# Designing a nanobody against an HPt domain-containing protein

The target is an HPt domain-containing protein from Planctomycetota, possibly a single domain of it: MTGTPTKSEPLCSLLGEDPELRDIVELFVEEMAERISSLLDGLNGSDWEGLRRRAHQLKGAAGSYGFPPITDSASRLEEAIRKSHPEGEIRRLVEELVDLCGRAQAAP

The starting nanobody, numbered sequentially rather than by an antibody scheme: EVQLVESGGGLVQAGGSLRLSCAASGSLSNVLQMGWYRQAPGKQRVVVASIDQDGDALYSNSVKGRFTISRDNAKNTVYLQMNSLKPEDTAVYYCWLLQNYKSLYWGQGTQVTVSS

The two are predicted to dock like this:
């Protein structure tokens, strides 16, 4: 055991500064726990095509709800699966994406 | 300027169905989402459903399984099919449209009244 993990900061939507937009983004954020669970299930079951589909869907949805870092991470995961990268790299990318999704909020 | 015109509201018995429509016109550009809010008497507006430009729909927990949102991009129109209506669904339903990541527009609202 070597170090204390760095503090994870919330990832706030680009749409969240407007109080009227916050409720719309909150619908997406509320779905996040289910999306995280689905990604982890796909990884643990070695369902690479299912993982690719979920990453593709998340890439589009996160962009629409104002979360570019999630879009970028999901895109890298989708590409890694499409190009048959090593399982260790796919696992790392899933864990990165899950971490970003777990920090998502509509507003600070 | 964007205009949103809702239709389809009315009075219905509990257990019944209604279909709301909302047509958008005017200076439409990069429409990200359309959706519905509702406001019950004496309460704040709450989100009901949204649908993005790819057709991905999200619903509040209170309406999941009973309401379906859909979108016709060619007509810039959003629909809300409301089934299994309950008295607590009584509200003014407002269409909304978000474009260009910051421009949120609202319709005038349409009354839905569900009698027991």
């Amino acid at each position: 055991m070597t170090g204390t993990p760095t503090k994870s900061e919330p990832l706030c939507s680009l749409l969240g500064e407007d109080p009227e937009l916050r409720d719309i983004v909150e619908l997406f954020v509320e779905e996040m726990a289910e999306r995280i669970s689905s990604l982890l299930d796909g990884l643990n079951g070695s369902d690479w095509e299912g993982l690719r589909r979920r990453a593709h869907q998340l890439k589009g949805a996160a962009g629409s709800y104002g979360f570019p870092p999630i879009t970028d991470s999901a895109s890298r995961l989708e590409e890694a699966i499409r190009k048959s990268h090593p399982e260790g790299e796919i696992r790392r990318l899933v864990e990165e994406l899950v971490d970003l999704c777990g920090r998502a909020q509509a507003a600070p | 300027e964007v205009q949103l015109v809702e239709s389809g509201g009315g009075l219905v018995q509990a257990g019944g169905s209604l279909r709301l429509s909302c047509a958008a016109s005017g200076s439409l550009s990069n429409v990200l989402q359309m959706g519905w809010y509702r406001q019950a008497p004496g309460k704040q507006r709450v989100v009901v459903a949204s649908i993005d430009q790819d057709g991905d729909a999200l619903y509040s927990n209170s309406v999941k399984g009973r309401f379906t949102i859909s979108r016709d991009n060619a007509k810039n129109t959003v629909y809300l099919q409301m089934n299994s209506l309950k008295p607590e669904d009584t509200a003014v339903y407002y269409c909304w449209l978000l474009q260009n990541y910051k421009s949120l527009y609202w319709g005038q609202g349409t009354q839905v009244t569900v009698s027991s």

All structures and outcomes here are computed, by predicting each complex and assessing its interface, and none is measured.

1. What does L58V do in the binder's CDR2? It is predicted to diminish binding sharply, so the starting design stays the running best. L58 rests against target L27, F28, E31 and Y65, a largely hydrophobic patch, whereas the valine design cannot be placed reliably on the target. Valine is one carbon shorter, and in this setting the binder may need leucine's reach.

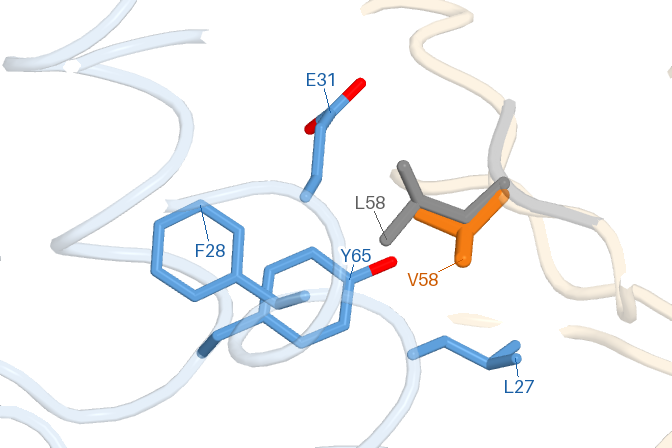
L58V laid onto the earlier design's pose, with the old side chain gray, the new one orange and target L27, F28, E31 and Y65 blue. Only one of the repeated predictions is pictured each time, with dashes for its possible hydrogen bonds; only those that persist from model to model count as bonds in the text.

2. How does S50R, also in CDR2, compare? It scores far below the running best. The binder's small serine makes a hydrogen bond to target Y65, and with arginine there the complex becomes uncertain. A long, charged side chain probably has trouble fitting where a hydroxyl meets the tyrosine.

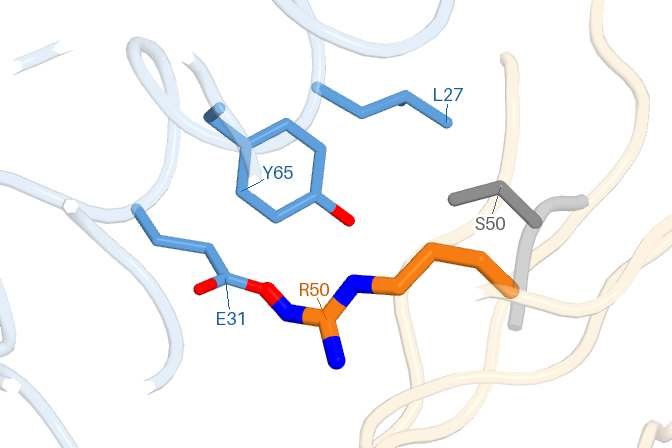
S50R beside target L27, E31 and Y65.

3. What happens with L58I? The design scores below the running best. Isoleucine matches leucine in size and hydrophobicity, yet no dependable pose emerges to show it keeping the contacts with target L27, F28, E31 and Y65. It branches nearer the backbone, which suggests that shape matters here as well as volume.

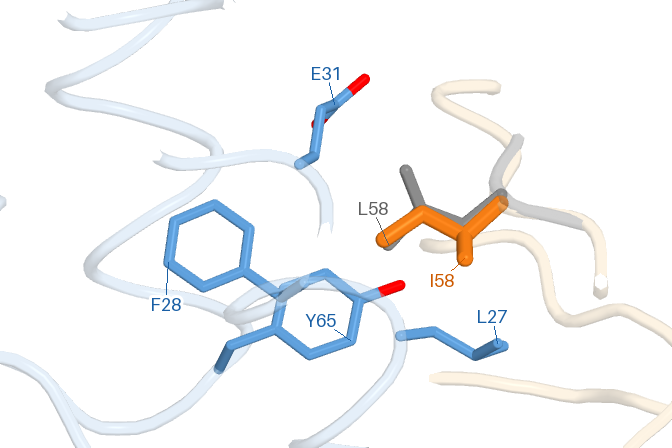
L58I overlaid on the earlier pose, with target L27, F28, E31 and Y65.

4. And with L58S? This replacement is predicted to diminish binding greatly. Leucine's packing against target L27, F28, E31 and Y65 gives way to an unsettled model of the complex. Serine is short and polar, so it likely offers too little nonpolar surface to cover that patch.

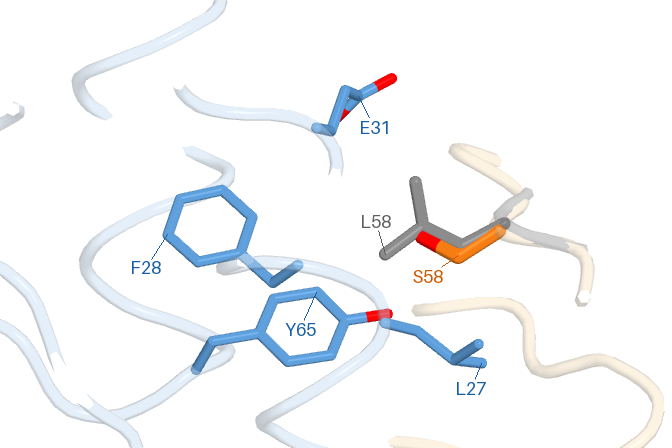
L58S set on the earlier pose, near target L27, F28, E31 and Y65.

5. Where does D52Q in CDR2 leave the design? It scores below the running best. The binder's aspartate lies against target S64, and the prediction for glutamine is too uncertain to assign contacts. The replacement both lengthens the side chain and removes its negative charge, and either change could be responsible.

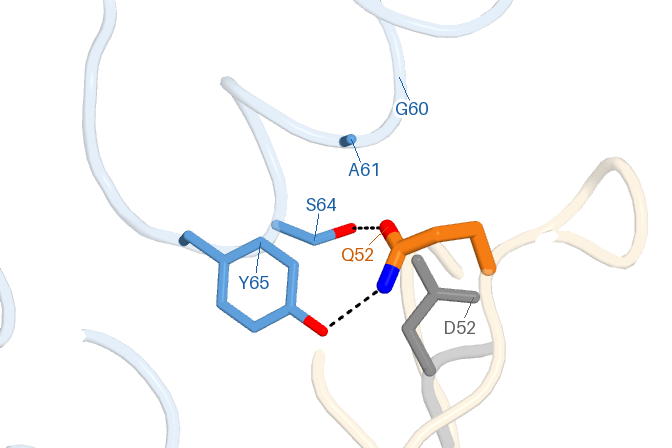
D52Q with target G60, A61, S64 and Y65.

6. What is the effect of V31A in CDR1? It is predicted to boost binding, and it is carried forward as the new running best. Neither valine nor alanine at this binder position touches the target consistently, so the contacts do not explain the gain. A smaller side chain might let the loop settle differently, but that is conjecture.

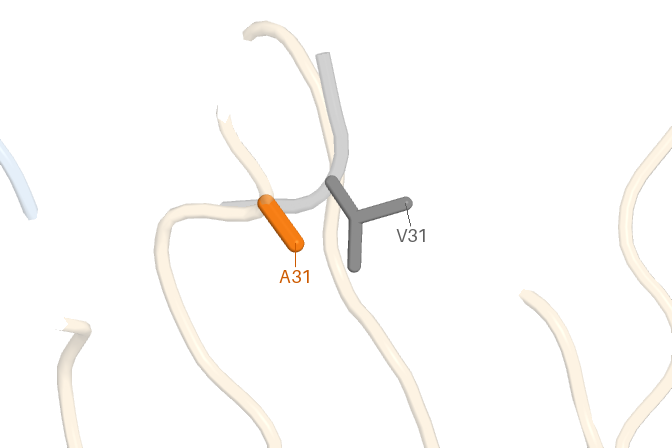
V31A, with no target residue near enough to be drawn.

7. How does L58V fare with A31 in the binder? It scores far below the running best. L58 still meets target L27, F28, E31 and Y65, and shortening it again leaves the binder without a convincing placement. V31A alone evidently does not make valine acceptable here.

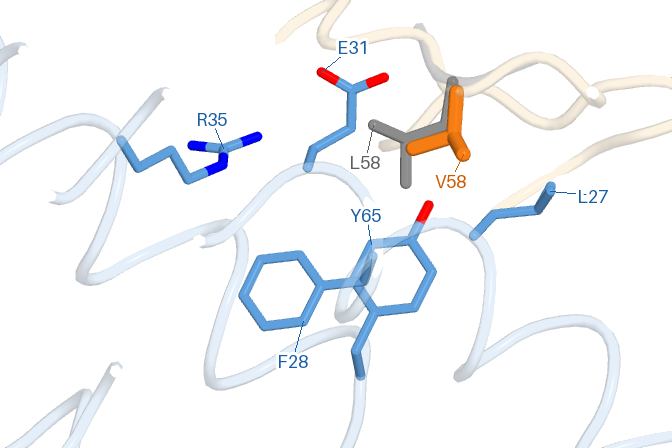
L58V laid onto the earlier pose, with target L27, F28, E31, R35 and Y65.

8. What comes of L98F in CDR3? The replacement is predicted to diminish binding. The binder's leucine touches target L21, while phenylalanine reaches both L15 and L21. An extra hydrophobic contact would ordinarily seem useful, so the contacts do not account for the loss. Touching more of the target need not mean fitting it better.

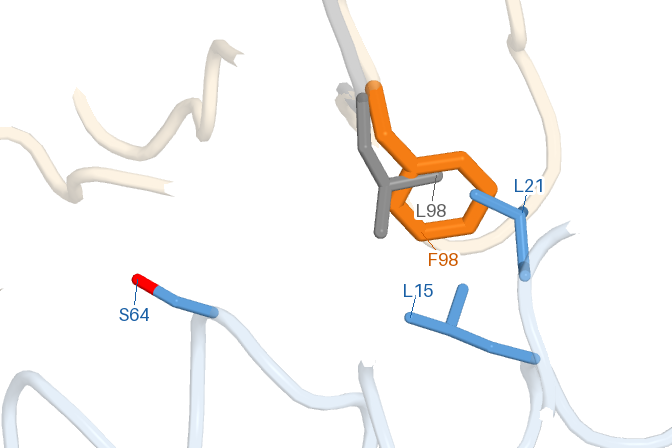
L98F with the old binder laid onto the new pose, near target L15, L21 and S64.

9. How does the design respond to L58E? It scores far below the running best, and its pose is unreliable. Glutamate puts a negative charge where leucine sits against target L27, F28, E31 and Y65. Partly burying that charge is probably costly, and the target's own E31 may repel it.

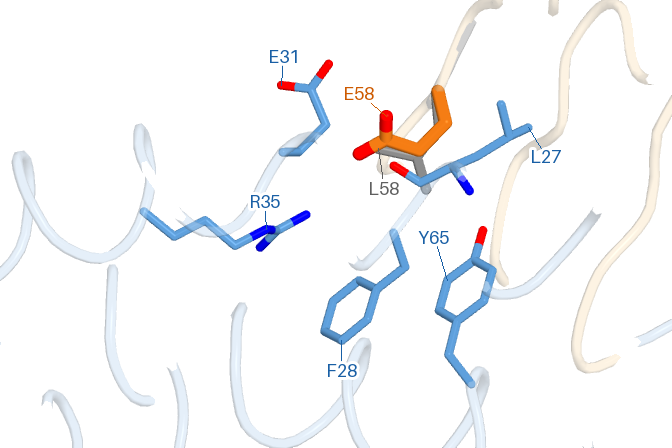
L58E overlaid on the earlier pose, among target L27, F28, E31, R35 and Y65.

10. What does D56Q change in CDR2? The design scores about level with the running best, and the replacement is not kept. The binder's aspartate forms a salt bridge with target R35. Glutamine instead leans on target Q57 and hydrogen-bonds to its backbone. The new interactions plausibly make up for the lost charge pair without improving on it.

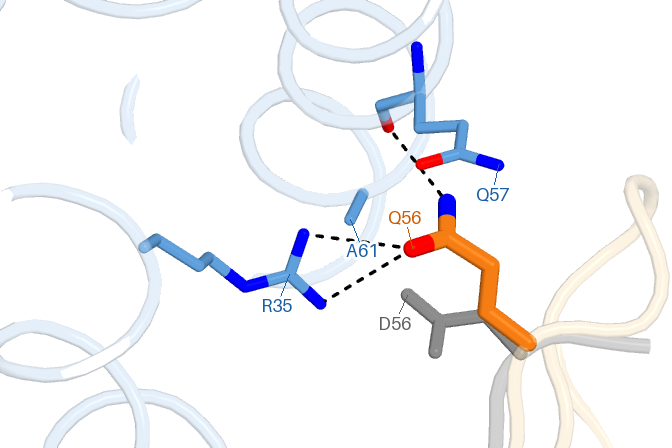
D56Q alongside target R35, Q57 and A61.

11. What about Y101E in CDR3? It is predicted to diminish binding. In the running best, the binder's tyrosine rests on L15 in a target loop, and with glutamate the binder's placement is in doubt. A broad aromatic ring is likely a better partner for that leucine than a carboxylate, which prefers water.

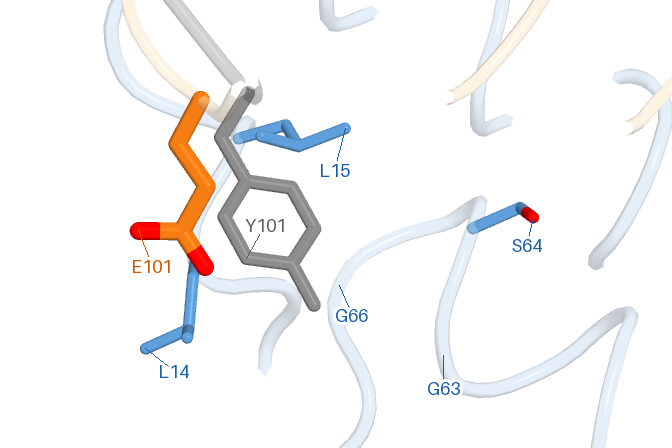
Y101E near target L14, L15, G63, S64 and G66.

12. How does S50F turn out? The design scores far below the running best. Phenylalanine has no hydroxyl to reproduce serine's hydrogen bond to target Y65, and no trustworthy pose shows the two rings packing together instead. The added bulk, the missing bond or both may be to blame.

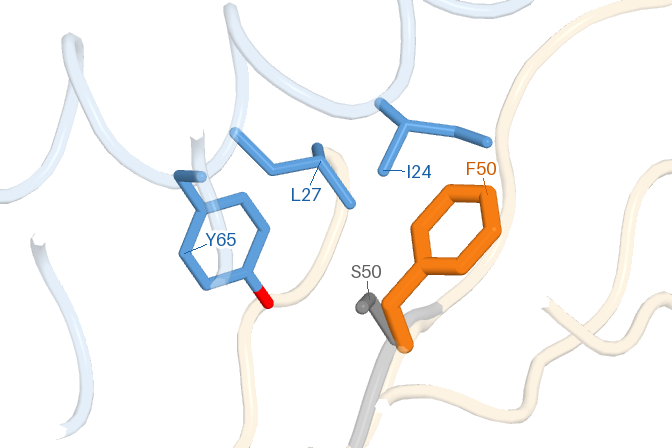
S50F set on the earlier pose, with target I24, L27 and Y65.

13. What does S50W do at the same site? It is predicted to diminish binding. Serine's bond to target Y65 is exchanged for a large ring system whose contacts cannot be established. Crowding is a reasonable guess, although tryptophan is bigger than phenylalanine and costs less, so size alone does not set the penalty.

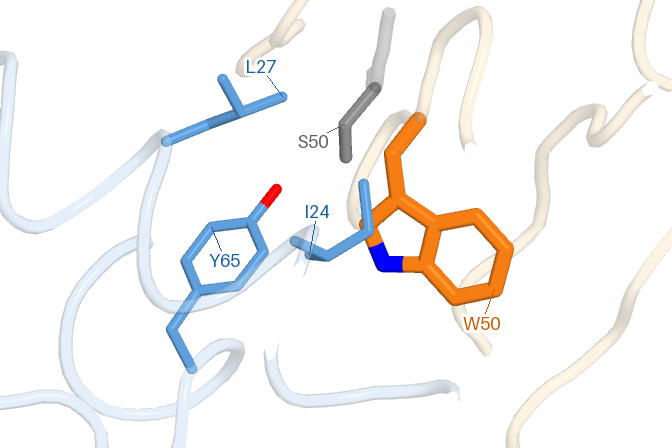
S50W beside target I24, L27 and Y65.

14. Where does L58W stand? It scores far below the running best. Tryptophan offers more nonpolar surface than leucine to target L27, F28, E31 and Y65, but the complex has no well-defined arrangement. Its rigid, flat rings may be too large for the space between the two proteins.

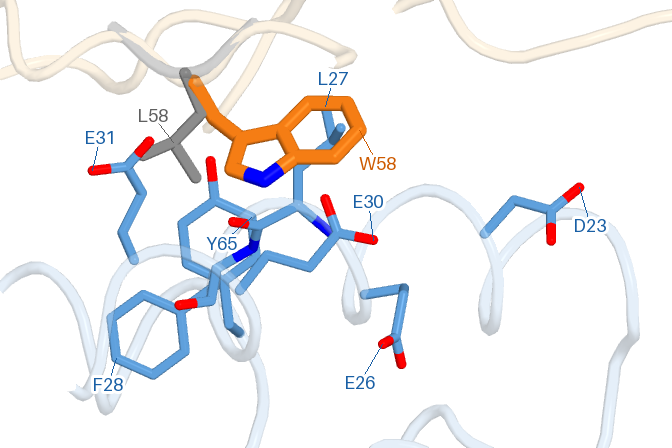
L58W laid onto the earlier pose, with target residues including L27, F28, E31 and Y65.

15. And L58Y? This replacement is predicted to diminish binding substantially. Leucine's fit against target L27, F28, E31 and Y65 again gives way to a doubtful pose. Together with the tryptophan result, this suggests that the patch suits a compact aliphatic side chain better than an aromatic one.

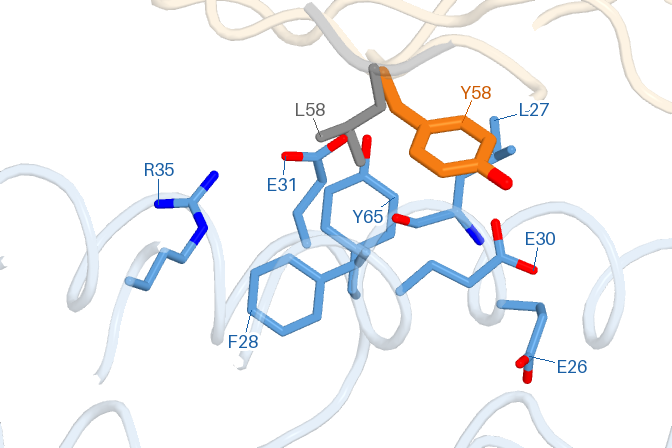
L58Y overlaid on the earlier pose, with target residues including L27, F28, E31, R35 and Y65.

16. What follows from Q33L in CDR1? It is predicted to boost binding greatly, making V31A+Q33L the running best. The binder's glutamine lies against target S64 and Y65 and hydrogen-bonds to the S64 backbone. Leucine gives up the bond but keeps both packing contacts. Elsewhere, binder Y101 gains a contact with target G66, while binder W106 loses one with target E20. A nonpolar neighbor for the target's Y65 ring appears to be worth more than the hydrogen bond, perhaps because glutamine's amide must shed water to sit there.

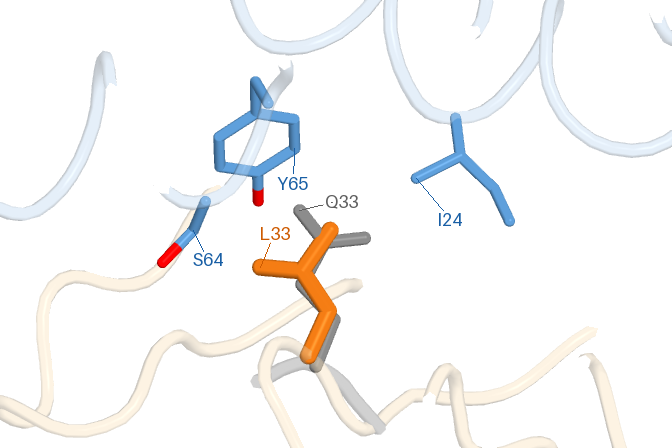
Q33L with target I24, S64 and Y65.

17. How does S50K do in this new setting? It scores far below the running best. Serine still hydrogen-bonds to target Y65, and lysine leaves the binder's position unresolved. Two charged and two aromatic replacements have now lost ground here. All are much larger than serine, which points to a site with little spare room.

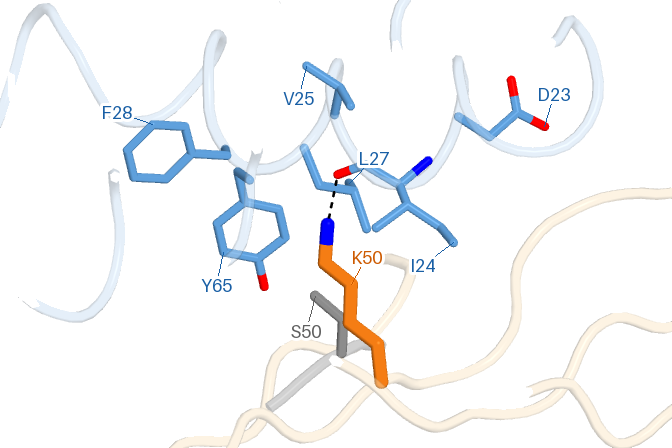
S50K among target D23, I24, V25, L27, F28 and Y65.

18. What does L98F do with L33 in the binder? Predicted binding is essentially unchanged, so L98 stays. In this running best, leucine already touches target L15 and L21, and phenylalanine meets the same pair, while binder Y101 loses its contact with target G66. The ring brings no advantage in either setting, though the contacts do not make clear why its earlier penalty disappears.

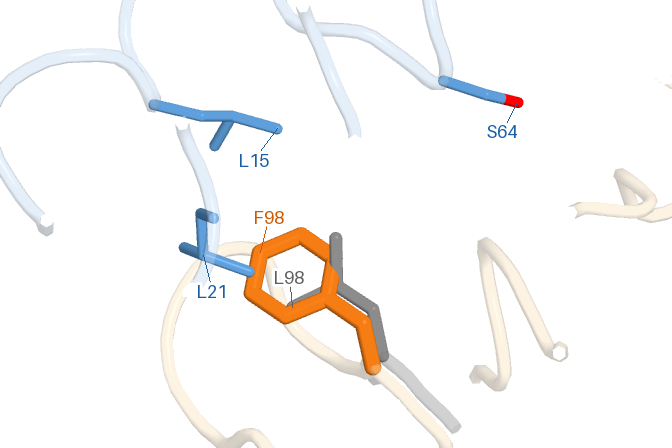
L98F near target L15, L21 and S64.

19. How does L58V fare on top of V31A+Q33L? It scores above the running best and is kept. Valine retains leucine's contacts with target L27, F28 and E31 but no longer reaches Y65. Binder D56 now touches target A61, and the backbone of binder Y59 gains a hydrogen bond to target E31. In exchange, binder Y37 loses its contact with target I24, and binder Y101 its contact with target G66. This design differs from design 7 only by Q33L, so the effect of L58V depends on binder position 33. One reading is that, with L33 covering target Y65, position 58 can afford to be shorter and let CDR2 settle closer.

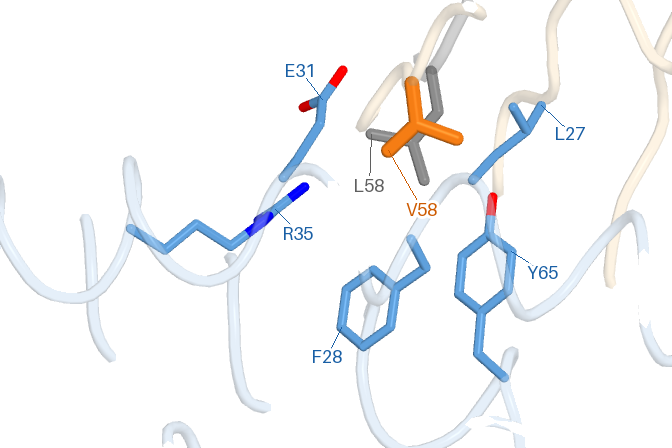
L58V beside target L27, F28, E31, R35 and Y65.

The best design overall is V31A+Q33L+L58V, which scores far above the start and has a confidently predicted interface: EVQLVESGGGLVQAGGSLRLSCAASGSLSNALLMGWYRQAPGKQRVVVASIDQDGDAVYSNSVKGRFTISRDNAKNTVYLQMNSLKPEDTAVYYCWLLQNYKSLYWGQGTQVTVSS

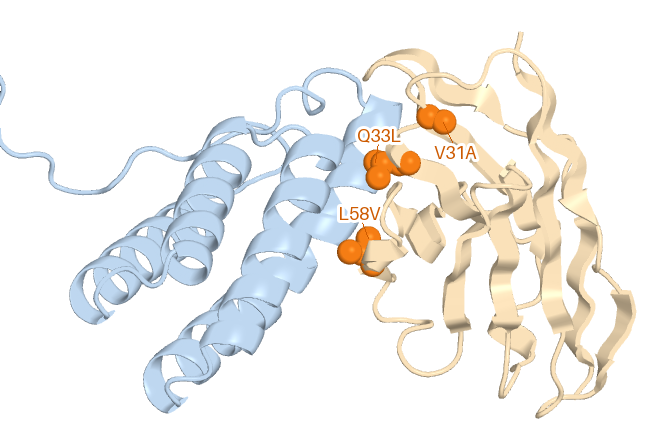
The whole final complex, with the target pale blue, the binder pale orange and the side chains from V31A+Q33L+L58V as orange spheres.

What, then, does this target want from a binder? The predictions favor compact hydrophobic side chains against the helical surface around target L27, F28 and Y65. On the binder, that means leucine at 33, a small serine at 50 to hydrogen-bond with target Y65, and an aliphatic residue at 58: leucine when position 33 is glutamine, valine once it is leucine. Alanine is favored over valine at binder position 31, despite making no steady contact.

The rest of the modelled packing comes largely from binder V47, W96, L98, Y101 and L104, which together cover target L15, L21, D23, I24 and L27. Of these, only 98 and 101 are varied, and the results support keeping leucine and tyrosine. Polar contacts complete the interface, with salt bridges from binder D56 to target R35 and from binder K64 to target E31, although glutamine serves about as well at 56.

The predictions argue against long or aromatic side chains at binder position 50, glutamine at 52 and glutamate at 101, and they give no reason to enlarge 98 to phenylalanine. Serine, glutamate, isoleucine, tryptophan and tyrosine are all disfavored at 58. Those five are tried only alongside Q33, however, and valine's reversal suggests choosing binder positions 33 and 58 together.